# Fitting an antibody Fv to ribosomal protein bS6

How do you cover a hydrophobic patch that is ringed by charges? On the small ribosomal subunit protein bS6 from Eubacteriales, the site combined aliphatic and aromatic side chains on strands and a neighbouring loop with lysines, arginines and acidic residues. A binder had to bury the greasy surface without stranding those charges away from water or a partner.

Target sequence: MANQYQLITVLNPANGEEAVNSLIESIKSKIESGATIDALDNLGTKHLAYEINDQREGLYLKVVYTADSEFPKEIERVLNITDGVLRYLTVRVSE

Starting Fv: VH: EVQLVESGGVLVKPGGSLKLSCAASGFTFSSSAMSWVRQTPEKRLEWVATISGNGDSTYYTDDVKGRFTVSRDNARNNLFLQMSHLRSEDTGIYYCSRSDFLISLDFWGRGTTLTVSS VL: DIQMTQSPTSLSVSVGETVTITCRISENVIDLVAWYQQKEGKSPQLLVYAASVLADGVPSRFSGSGSGTQYSLKINSLQSEDFGNYYCQHYLTSPWTFGGGTKVEIK

Here is the predicted structure of the unmutated complex.
């Protein structure tokens, strides 16, 4: 049964615009391998409220996707081992 | 079950010092950032300070910089707020809260009351 | 600092009515908005984060919406346990700031 999910990621911008854009495309491709992307928003680089791994800035990327209920765990496994991902949060969209 | 219990709030004269404590349980304390938030007598909420999970980074509202120090003891699951040069404007209920910059303040303690008065 | 203007300051309503509270923010906070409920004599409790995501255990009669610089909390069919104070808050950058609060009380 397919459900809609919202993924918010915070990406490390320190290696420059080309590197972070390549990371965005890599994440997009990984999600597309098992899900339909309903929206993808690059929300821009922001000063974080506090540091993560010595980074005071992060690029916020929001992805809304539709997938089977097993897929969010798989994408989170991939994110956990993806260089440049500082933080993520997946929530199921109600209804 | 997550629990946060603050203590140490009392009546203090202006210029005084006080240390607040917060005992945490029911979660991996060292993995979470923690914050202090105060509520004024007028019921306004003001963020005071945040400390990273490992304790290496601290952040303060401008009003308290140089007077307040947030710290933590991860071995004992305690969060602290050391306050000095207290002013009447510091009067309020002080809450500790578990913090996340994607979720915000997802659990709040019961609060401890500080009164700064002559 | 990011300014949070919450309205209305108070509401007088009956059980079963629908309530909307609005928070206008001085700059775009990219949906990093939370809503808190504080019942009389209690600490605040998280209701909504990321503008629209309900915290665990929050009844579905609560909903958050908005984007950019304007966000709202809606309570459909208000229940007697919903009376209290409500606060919006942004958590984009330091300092985190709160709205001034909305008191929801029985008519």
């Amino acid at each position: 049964m397919a459900n809609q999910y919202q993924l918010i990621t915070v990406l490390n911008p320190a290696n420059g615009e080309e590197a972070v854009n390549s990371l965005i495309e890599s994440i997009k491709s990984k999600i597309e391998s098992g899900a339909t992307i309903d929206a993808l928003d690059n929300l821009g680089t922001k000063h974080l409220a506090y540091e993560i791994n010595d980074q005071r800035e992060g690029l916020y990327l929001k992805v809304v996707y539709t997938a089977d209920s097993e897929f969010p765990k798989e994408i989170e496994r991939v994110l956990n081992i993806t260089d440049g991902v500082l933080r993520y949060l997946t929530v199921r969209v109600s209804e | 079950e997550v629990q946060l219990v603050e203590s140490g709030g009392v009546l203090v004269k202006p210029g005084g010092s006080l240390k607040l404590s917060c005992a945490a349980s029911g979660f991996t304390f060292s993995s979470s950032a923690m914050s202090w938030v105060r509520q004024t007598p007028e019921k306004r909420l003001e963020w005071v300070a945040t400390i990273s999970g490992n304790g290496d980074s601290t952040y303060y509202t401008d009003d308290v910089k140089g007077r307040f120090t947030v710290s933590r003891d991860n071995a004992r699951n305690n969060l602290f707020l050391q306050m000095s040069h207290l002013r009447s404007e510091d009067t309020g209920i002080y809450y500790c809260s578990r913090s996340d910059f994607l979720i915000s303040l997802d659990f709040w303690g019961r609060g401890t009351t500080l009164t700064v008065s002559s | 600092d990011i300014q949070m203007t919450q309205s209305p300051t108070s509401l007088s309503v009956s059980v079963g009515e629908t309530v909307t509270i609005t928070c206008r923010i001085s700059e775009n906070v990219i949906d990093l908005v939370a809503w808190y409920q504080q019942k009389e004599g209690k600490s605040p409790q998280l209701l909504v984060y990321a503008a629209s995501v309900l915290a665990d255990g929050v009844p579905s009669r609560f909903s958050g919406s908005g984007s950019g610089t304007q966000y709202s909390l809606k309570i459909n069919s208000l229940q007697s346990e919903d009376f209290g104070n409500y606060y919006c808050q942004h958590y984009l950058t330091s300092p985190w700031t709160f709205g001034g609060g909305t008191k929801v009380e029985i008519k």

Every structure and binding outcome here was computed, and none was measured. HC and LC denote the binder's heavy and light chains, and numbering is sequential along each chain. Each variant was built on, and compared with, the best design so far, called the incumbent.

## 1. LC V29A + L92F + T93Q

LC V29A + L92F + T93Q was predicted to be neutral, so the starting design remained the incumbent. LC Phe92 lay against target Lys46 as leucine had, whereas LC Gln93 only grazed target His47, where threonine had rested. LC position 29 had no persistent target contact with either side chain.

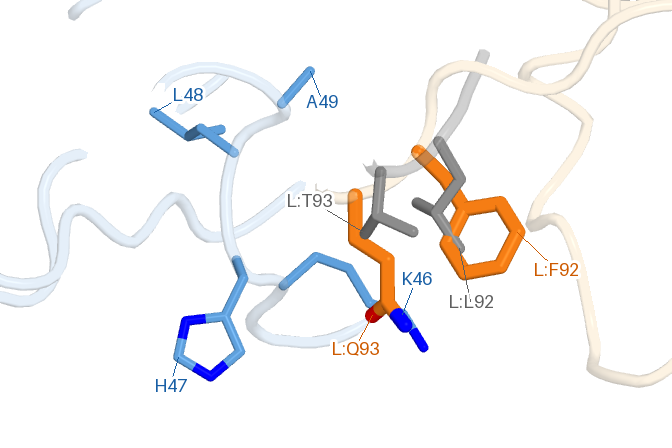
LC L92F + T93Q is shown near target Lys46 and His47, with old side chains gray, new ones orange and target residues blue. Dashes in these pictures mark polar contacts in a single prediction; a bond that most other predictions lack is treated as absent in the text.

## 2. LC V53Y

Predicted affinity decreased with LC V53Y. The valine had made a hydrophobic contact with target Val91, and the tyrosine variant could not be placed reliably. The ring may have been too bulky for that spot.

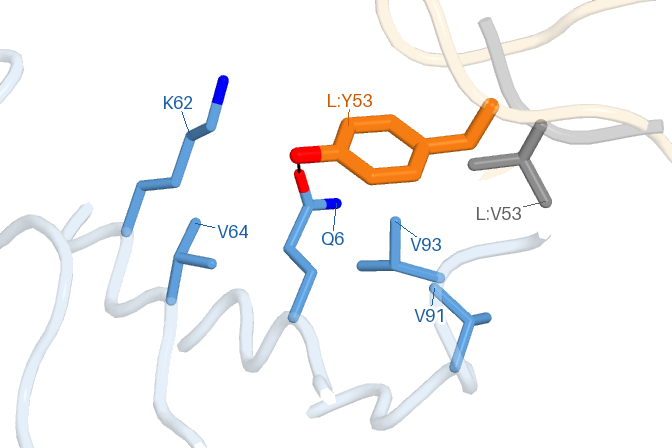
LC V53Y is shown with target Val64, Val91 and Val93.

## 3. LC T93S

LC T93S was predicted to be tolerated, but was not kept. Threonine had rested against target His47, while serine only brushed His47 and Ala49. The missing methyl group apparently contributed little.

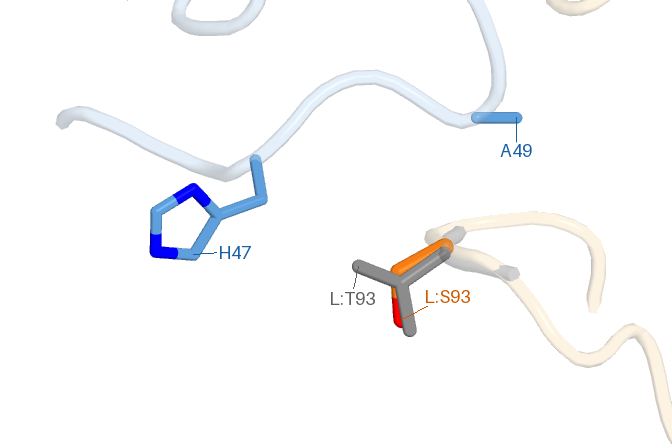
LC T93S appears beside target His47 and Ala49.

## 4. HC Y59F

HC Y59F left predicted affinity about the same and was set aside. Removing the hydroxyl cost a hydrogen bond to the target Glu51 backbone, but the ring still met target Tyr50 and also reached Ala49. Ring packing probably mattered more here than that bond.

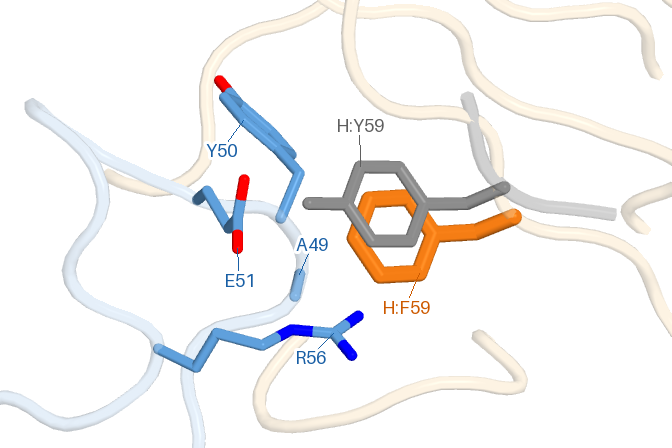
HC Y59F is drawn with target Ala49, Tyr50 and Glu51.

## 5. LC L92R

LC L92R was predicted to destabilize the complex severely. Leucine had leaned on target Lys46, whose hydrocarbon stem can accommodate a nonpolar neighbour. Arginine may have introduced charge repulsion, although no trustworthy bound structure emerged to check this.

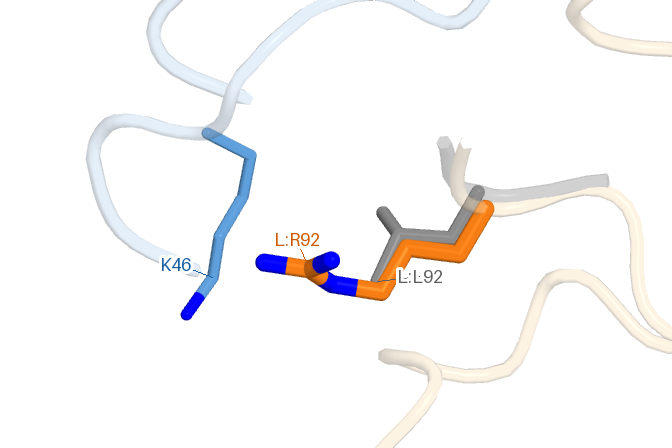
LC L92R is shown next to target Lys46.

## 6. LC S94D

The prediction for LC S94D was neutral. Serine had scarcely reached target Ala49, whereas aspartate formed a salt bridge with target Arg56, and LC Thr93 gained a hydrogen bond to the target His47 backbone. The cost of desolvating these groups may have cancelled the gain, and the incumbent stayed.

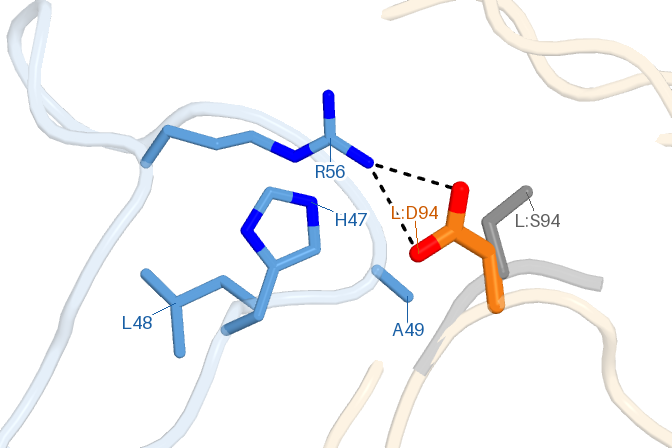
LC S94D appears with target His47, Ala49 and Arg56.

## 7. LC A50S

LC A50S was level with the incumbent by the score and was not adopted. A marginal contact with target Ile8 gave way to a hydrogen bond with target Gln6. Such a bond may merely replace one made with water.

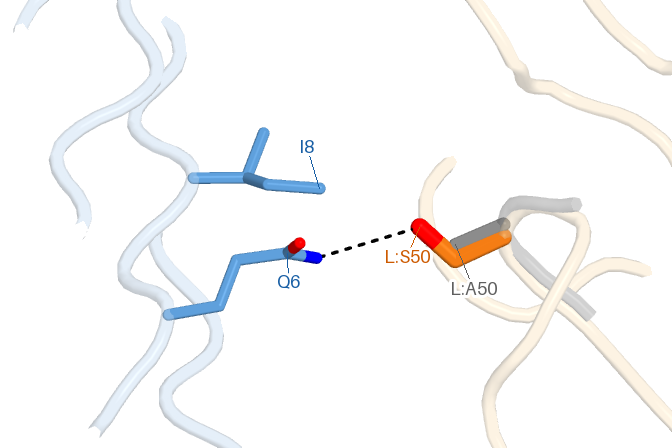
LC A50S is drawn beside target Gln6 and Ile8.

## 8. HC A33Q + L102F

HC A33Q + L102F was predicted to be deleterious. HC Gln33 retained alanine's contact with target Tyr50. HC Phe102 kept target Arg87, Tyr88 and Leu89, but exchanged Val10 and Tyr60 for Ile8. The salt bridge from HC Asp100 to target Arg87 also disappeared, as did packing by HC Thr50 and Ile103. Neither mutation could be blamed alone.

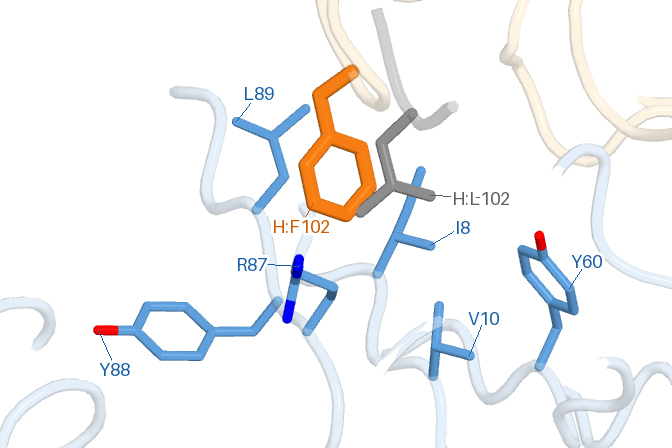
HC L102F is shown among target Ile8, Val10, Tyr60 and Arg87.

## 9. HC F101Y + LC I30L + LC S94A

HC F101Y + LC I30L + LC S94A was inferior by the score. HC Phe101 had nestled among target Val10, Leu48, Tyr50, Ile52 and Arg87. Tyrosine hydrogen-bonded to the target loop's backbone but kept only the Tyr50 and Ile52 packing. LC Leu30 held target Lys46 while losing Leu43 and Tyr60, and LC position 94 stayed peripheral. Reduced hydrophobic burial was a plausible cause, though the mutations were not separated.

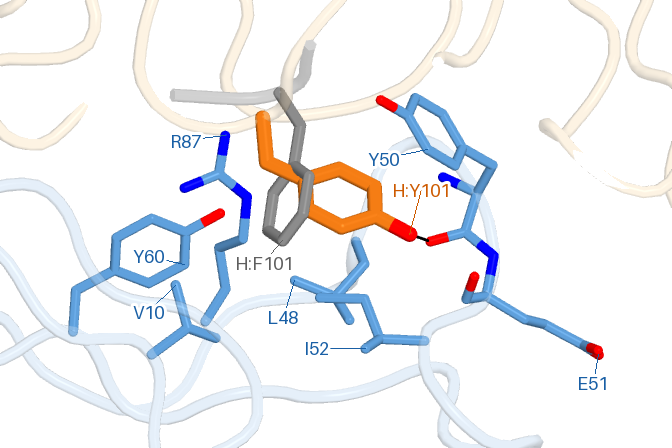
HC F101Y appears with target Val10, Leu48, Tyr50, Glu51 and Ile52.

## 10. HC A33T + HC D100G + LC L92G

Predicted affinity decreased sharply with HC A33T + HC D100G + LC L92G. The original residues had engaged target Tyr50, Arg87 and Lys46, respectively, and the variant had no dependable binding geometry. The glycines removed a charge partner and a hydrophobic side chain, and may also have loosened their loops.

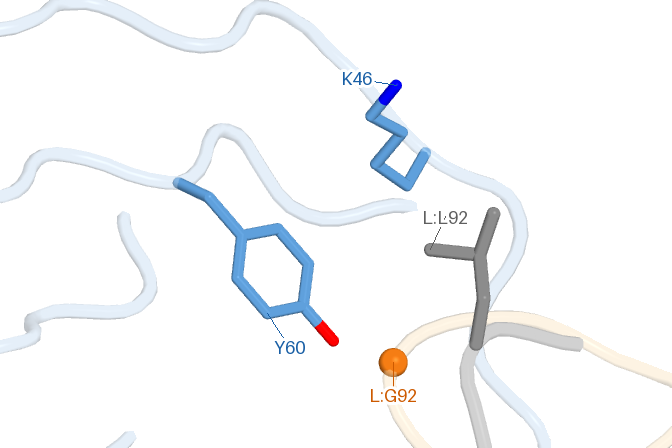
LC L92G is shown with target Lys46 and Tyr60.

## 11. HC D100P + HC L102T + LC Y49I

HC D100P + HC L102T + LC Y49I was predicted to be highly damaging. HC Asp100 had paired with target Arg87, HC Leu102 had covered the strands around target Val10 and Leu89, and LC Tyr49 had met target Val91. The new arrangement was too uncertain to interpret, but proline could have distorted the loop, and threonine offered less nonpolar surface.

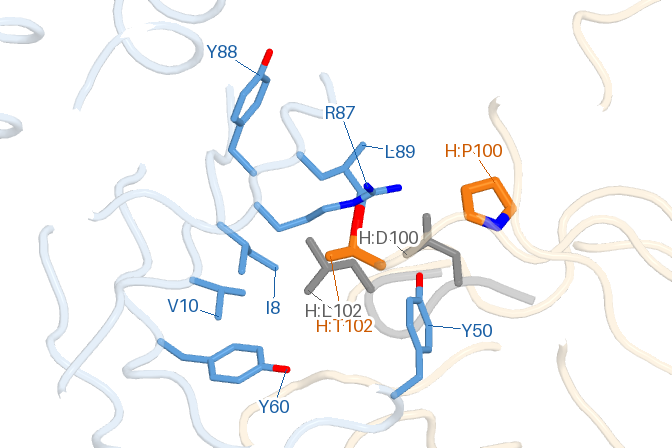
HC D100P + L102T is drawn near target Val10, Arg87 and Leu89.

## 12. HC S52G + LC S94G

HC S52G + LC S94G was predicted to be beneficial and became the incumbent. HC position 52 still made no lasting target contact, and LC position 94 still only skimmed target Ala49. The contacts did not explain the gain.

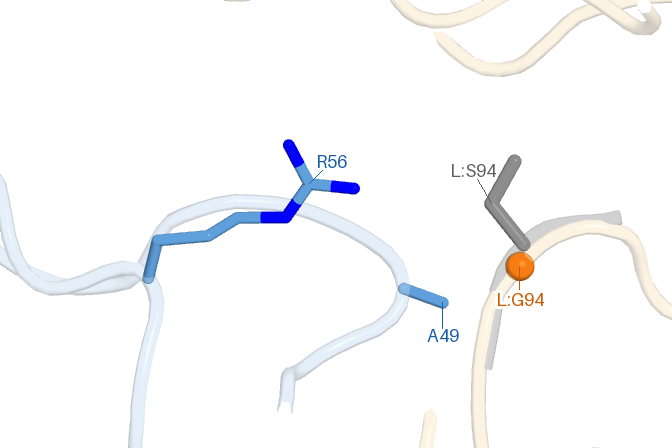
LC S94G appears beside target Ala49 and Arg56.

## 13. HC L102F

On its own, HC L102F was predicted to destabilize the complex. The ring added target Ile8 to leucine's contacts with Val10, Arg87, Tyr88 and Leu89. Meanwhile, HC Asp100 lost its salt bridge to target Arg87, and LC Leu92 switched from target Lys46 to Tyr60. In this background, accommodating the ring apparently cost more than its packing returned.

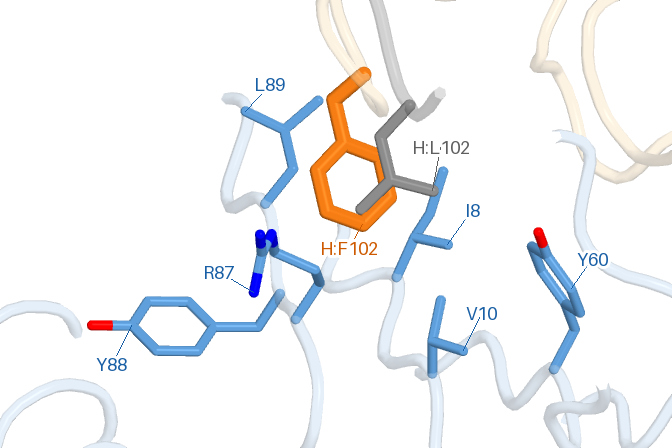
HC L102F is shown with target Ile8, Val10, Arg87 and Leu89.

## 14. HC L102F + LC V29I + LC G94R

By the score, HC L102F + LC V29I + LC G94R was inferior to the incumbent. Unlike glycine, LC Arg94 lay firmly against target Ala49 and hydrogen-bonded to the backbone of Leu48 and Ala49. LC Ile29 made no steady contact. HC Phe102 again reached target Ile8, and the HC Asp100 salt bridge again vanished. The added bonds seemingly fell short of compensating.

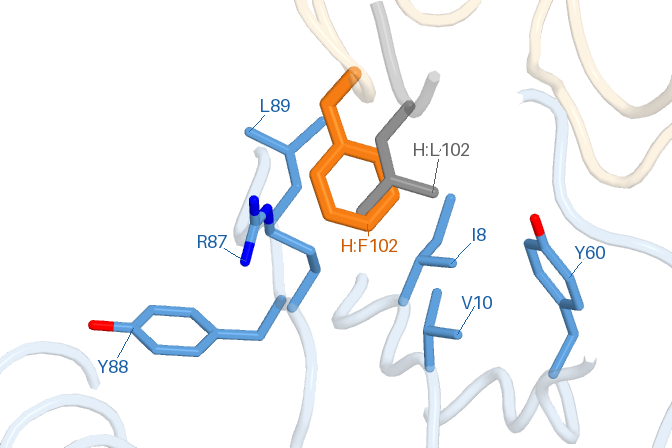
HC L102F is drawn among target Ile8, Arg87, Tyr88 and Leu89.

## 15. HC S99L + HC L102F + LC G94R

HC S99L + HC L102F + LC G94R was predicted to stabilize the complex greatly, and all three mutations were carried forward. HC Leu99 settled against target Tyr50, which serine had hardly reached. HC Phe102 traded target Val10 for Ile8, while LC Arg94 met target His47 and bonded to the Leu48 backbone. The HC Asp100 salt bridge was lost here too, but LC Glu27 gained one with target Lys46, and LC Leu32 reached target Ile8.

The contrast with variant 14 suggested that better burial of target Tyr50 helped. However, that variant also carried LC V29I, so the effect of HC S99L was not isolated.

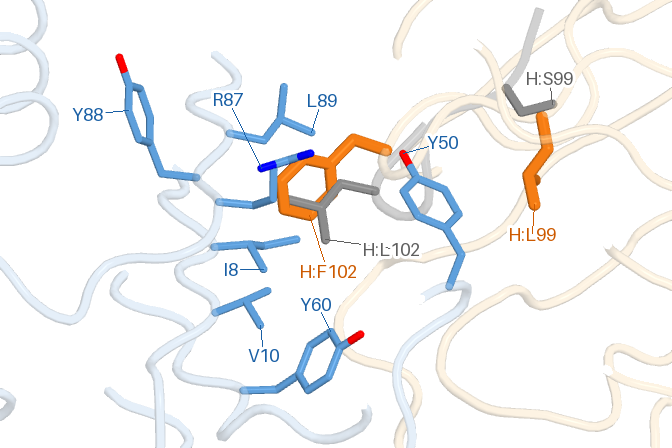
HC S99L + L102F appears with target Ile8, Tyr50, Arg87 and Leu89.

## 16. LC D31N

Predicted affinity increased with LC D31N, which was retained. Aspartate had formed a salt bridge with target Lys62, whereas asparagine hydrogen-bonded to both Lys62 and Gln6. An amide can donate as well as accept hydrogen bonds and is cheaper to desolvate, which may explain the preference. LC Asn28 also gained a bond to target Asp41, although LC Arg94 now sat near the like-charged target Arg56.

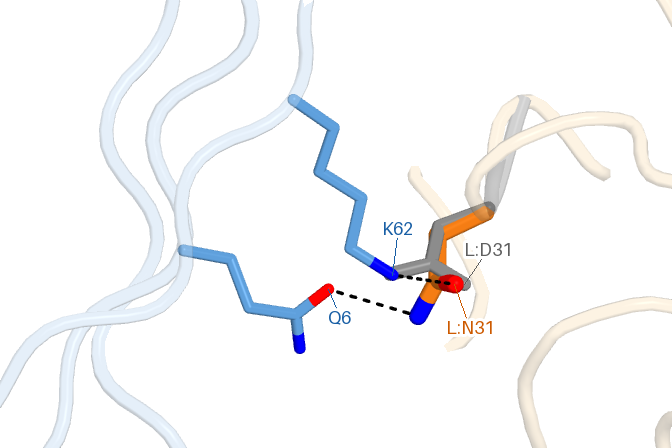
LC D31N is shown beside target Gln6 and Lys62.

## 17. LC L32A + L92M

LC L32A + L92M was predicted to be strongly deleterious. LC Leu32 had covered target Ile8 and Tyr60, while LC Leu92 had contacted target Leu43 and Tyr60 and bonded to Tyr60 through its own backbone. No reliable complex was obtained. Disrupted packing around that tyrosine was a likely cause, with each mutation's share unknown.

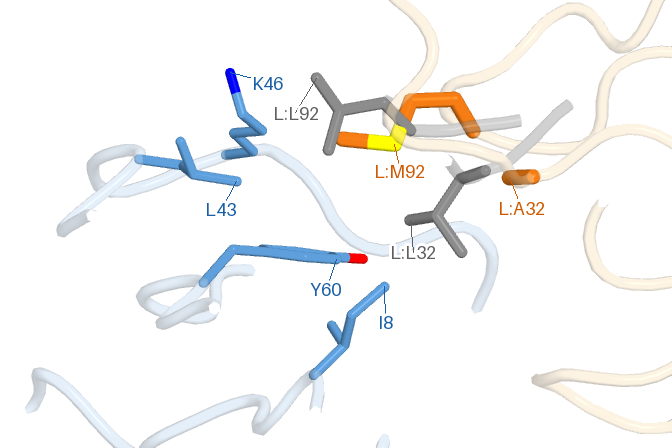
LC L32A + L92M is drawn with target Ile8, Leu43 and Tyr60.

## The best design and what the target favored

Variant 16 was best overall, with predicted binding far stronger than at the start. It carried HC S52G + S99L + L102F and LC D31N + S94R, the last by way of glycine.

Final Fv: VH: EVQLVESGGVLVKPGGSLKLSCAASGFTFSSSAMSWVRQTPEKRLEWVATIGGNGDSTYYTDDVKGRFTVSRDNARNNLFLQMSHLRSEDTGIYYCSRLDFFISLDFWGRGTTLTVSS VL: DIQMTQSPTSLSVSVGETVTITCRISENVINLVAWYQQKEGKSPQLLVYAASVLADGVPSRFSGSGSGTQYSLKINSLQSEDFGNYYCQHYLTRPWTFGGGTKVEIK

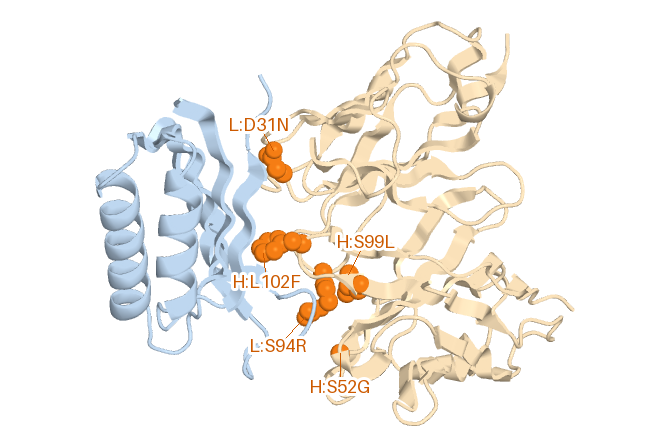
The whole final complex is shown with the target pale blue, the binder pale orange and side chains that differ from the start as orange spheres.

The predictions favored a hydrophobic centre. Target Tyr50 was surrounded by HC Ala33, Leu99, Phe101 and an aromatic ring at HC position 59, with Phe101 spanning the target's loop and strands. Aliphatic LC Ile30, Leu32 and Leu92 enclosed target Tyr60, and compact LC Val53 suited target Val91. HC Phe102 covered target Ile8 and Leu89, but was favored only in combination with HC Leu99 and LC Arg94.

At the polar rim, the predictions preferred a neutral amide at LC position 31, facing target Gln6 and Lys62, while an extra hydrogen bond or salt bridge elsewhere was often neutral. They disfavored tyrosine at LC position 53 and arginine at LC position 92. Less directly, combined mutations argued against adding a hydroxyl to HC Phe101 or shrinking the hydrophobic side chains at HC position 102 and LC positions 32 and 92.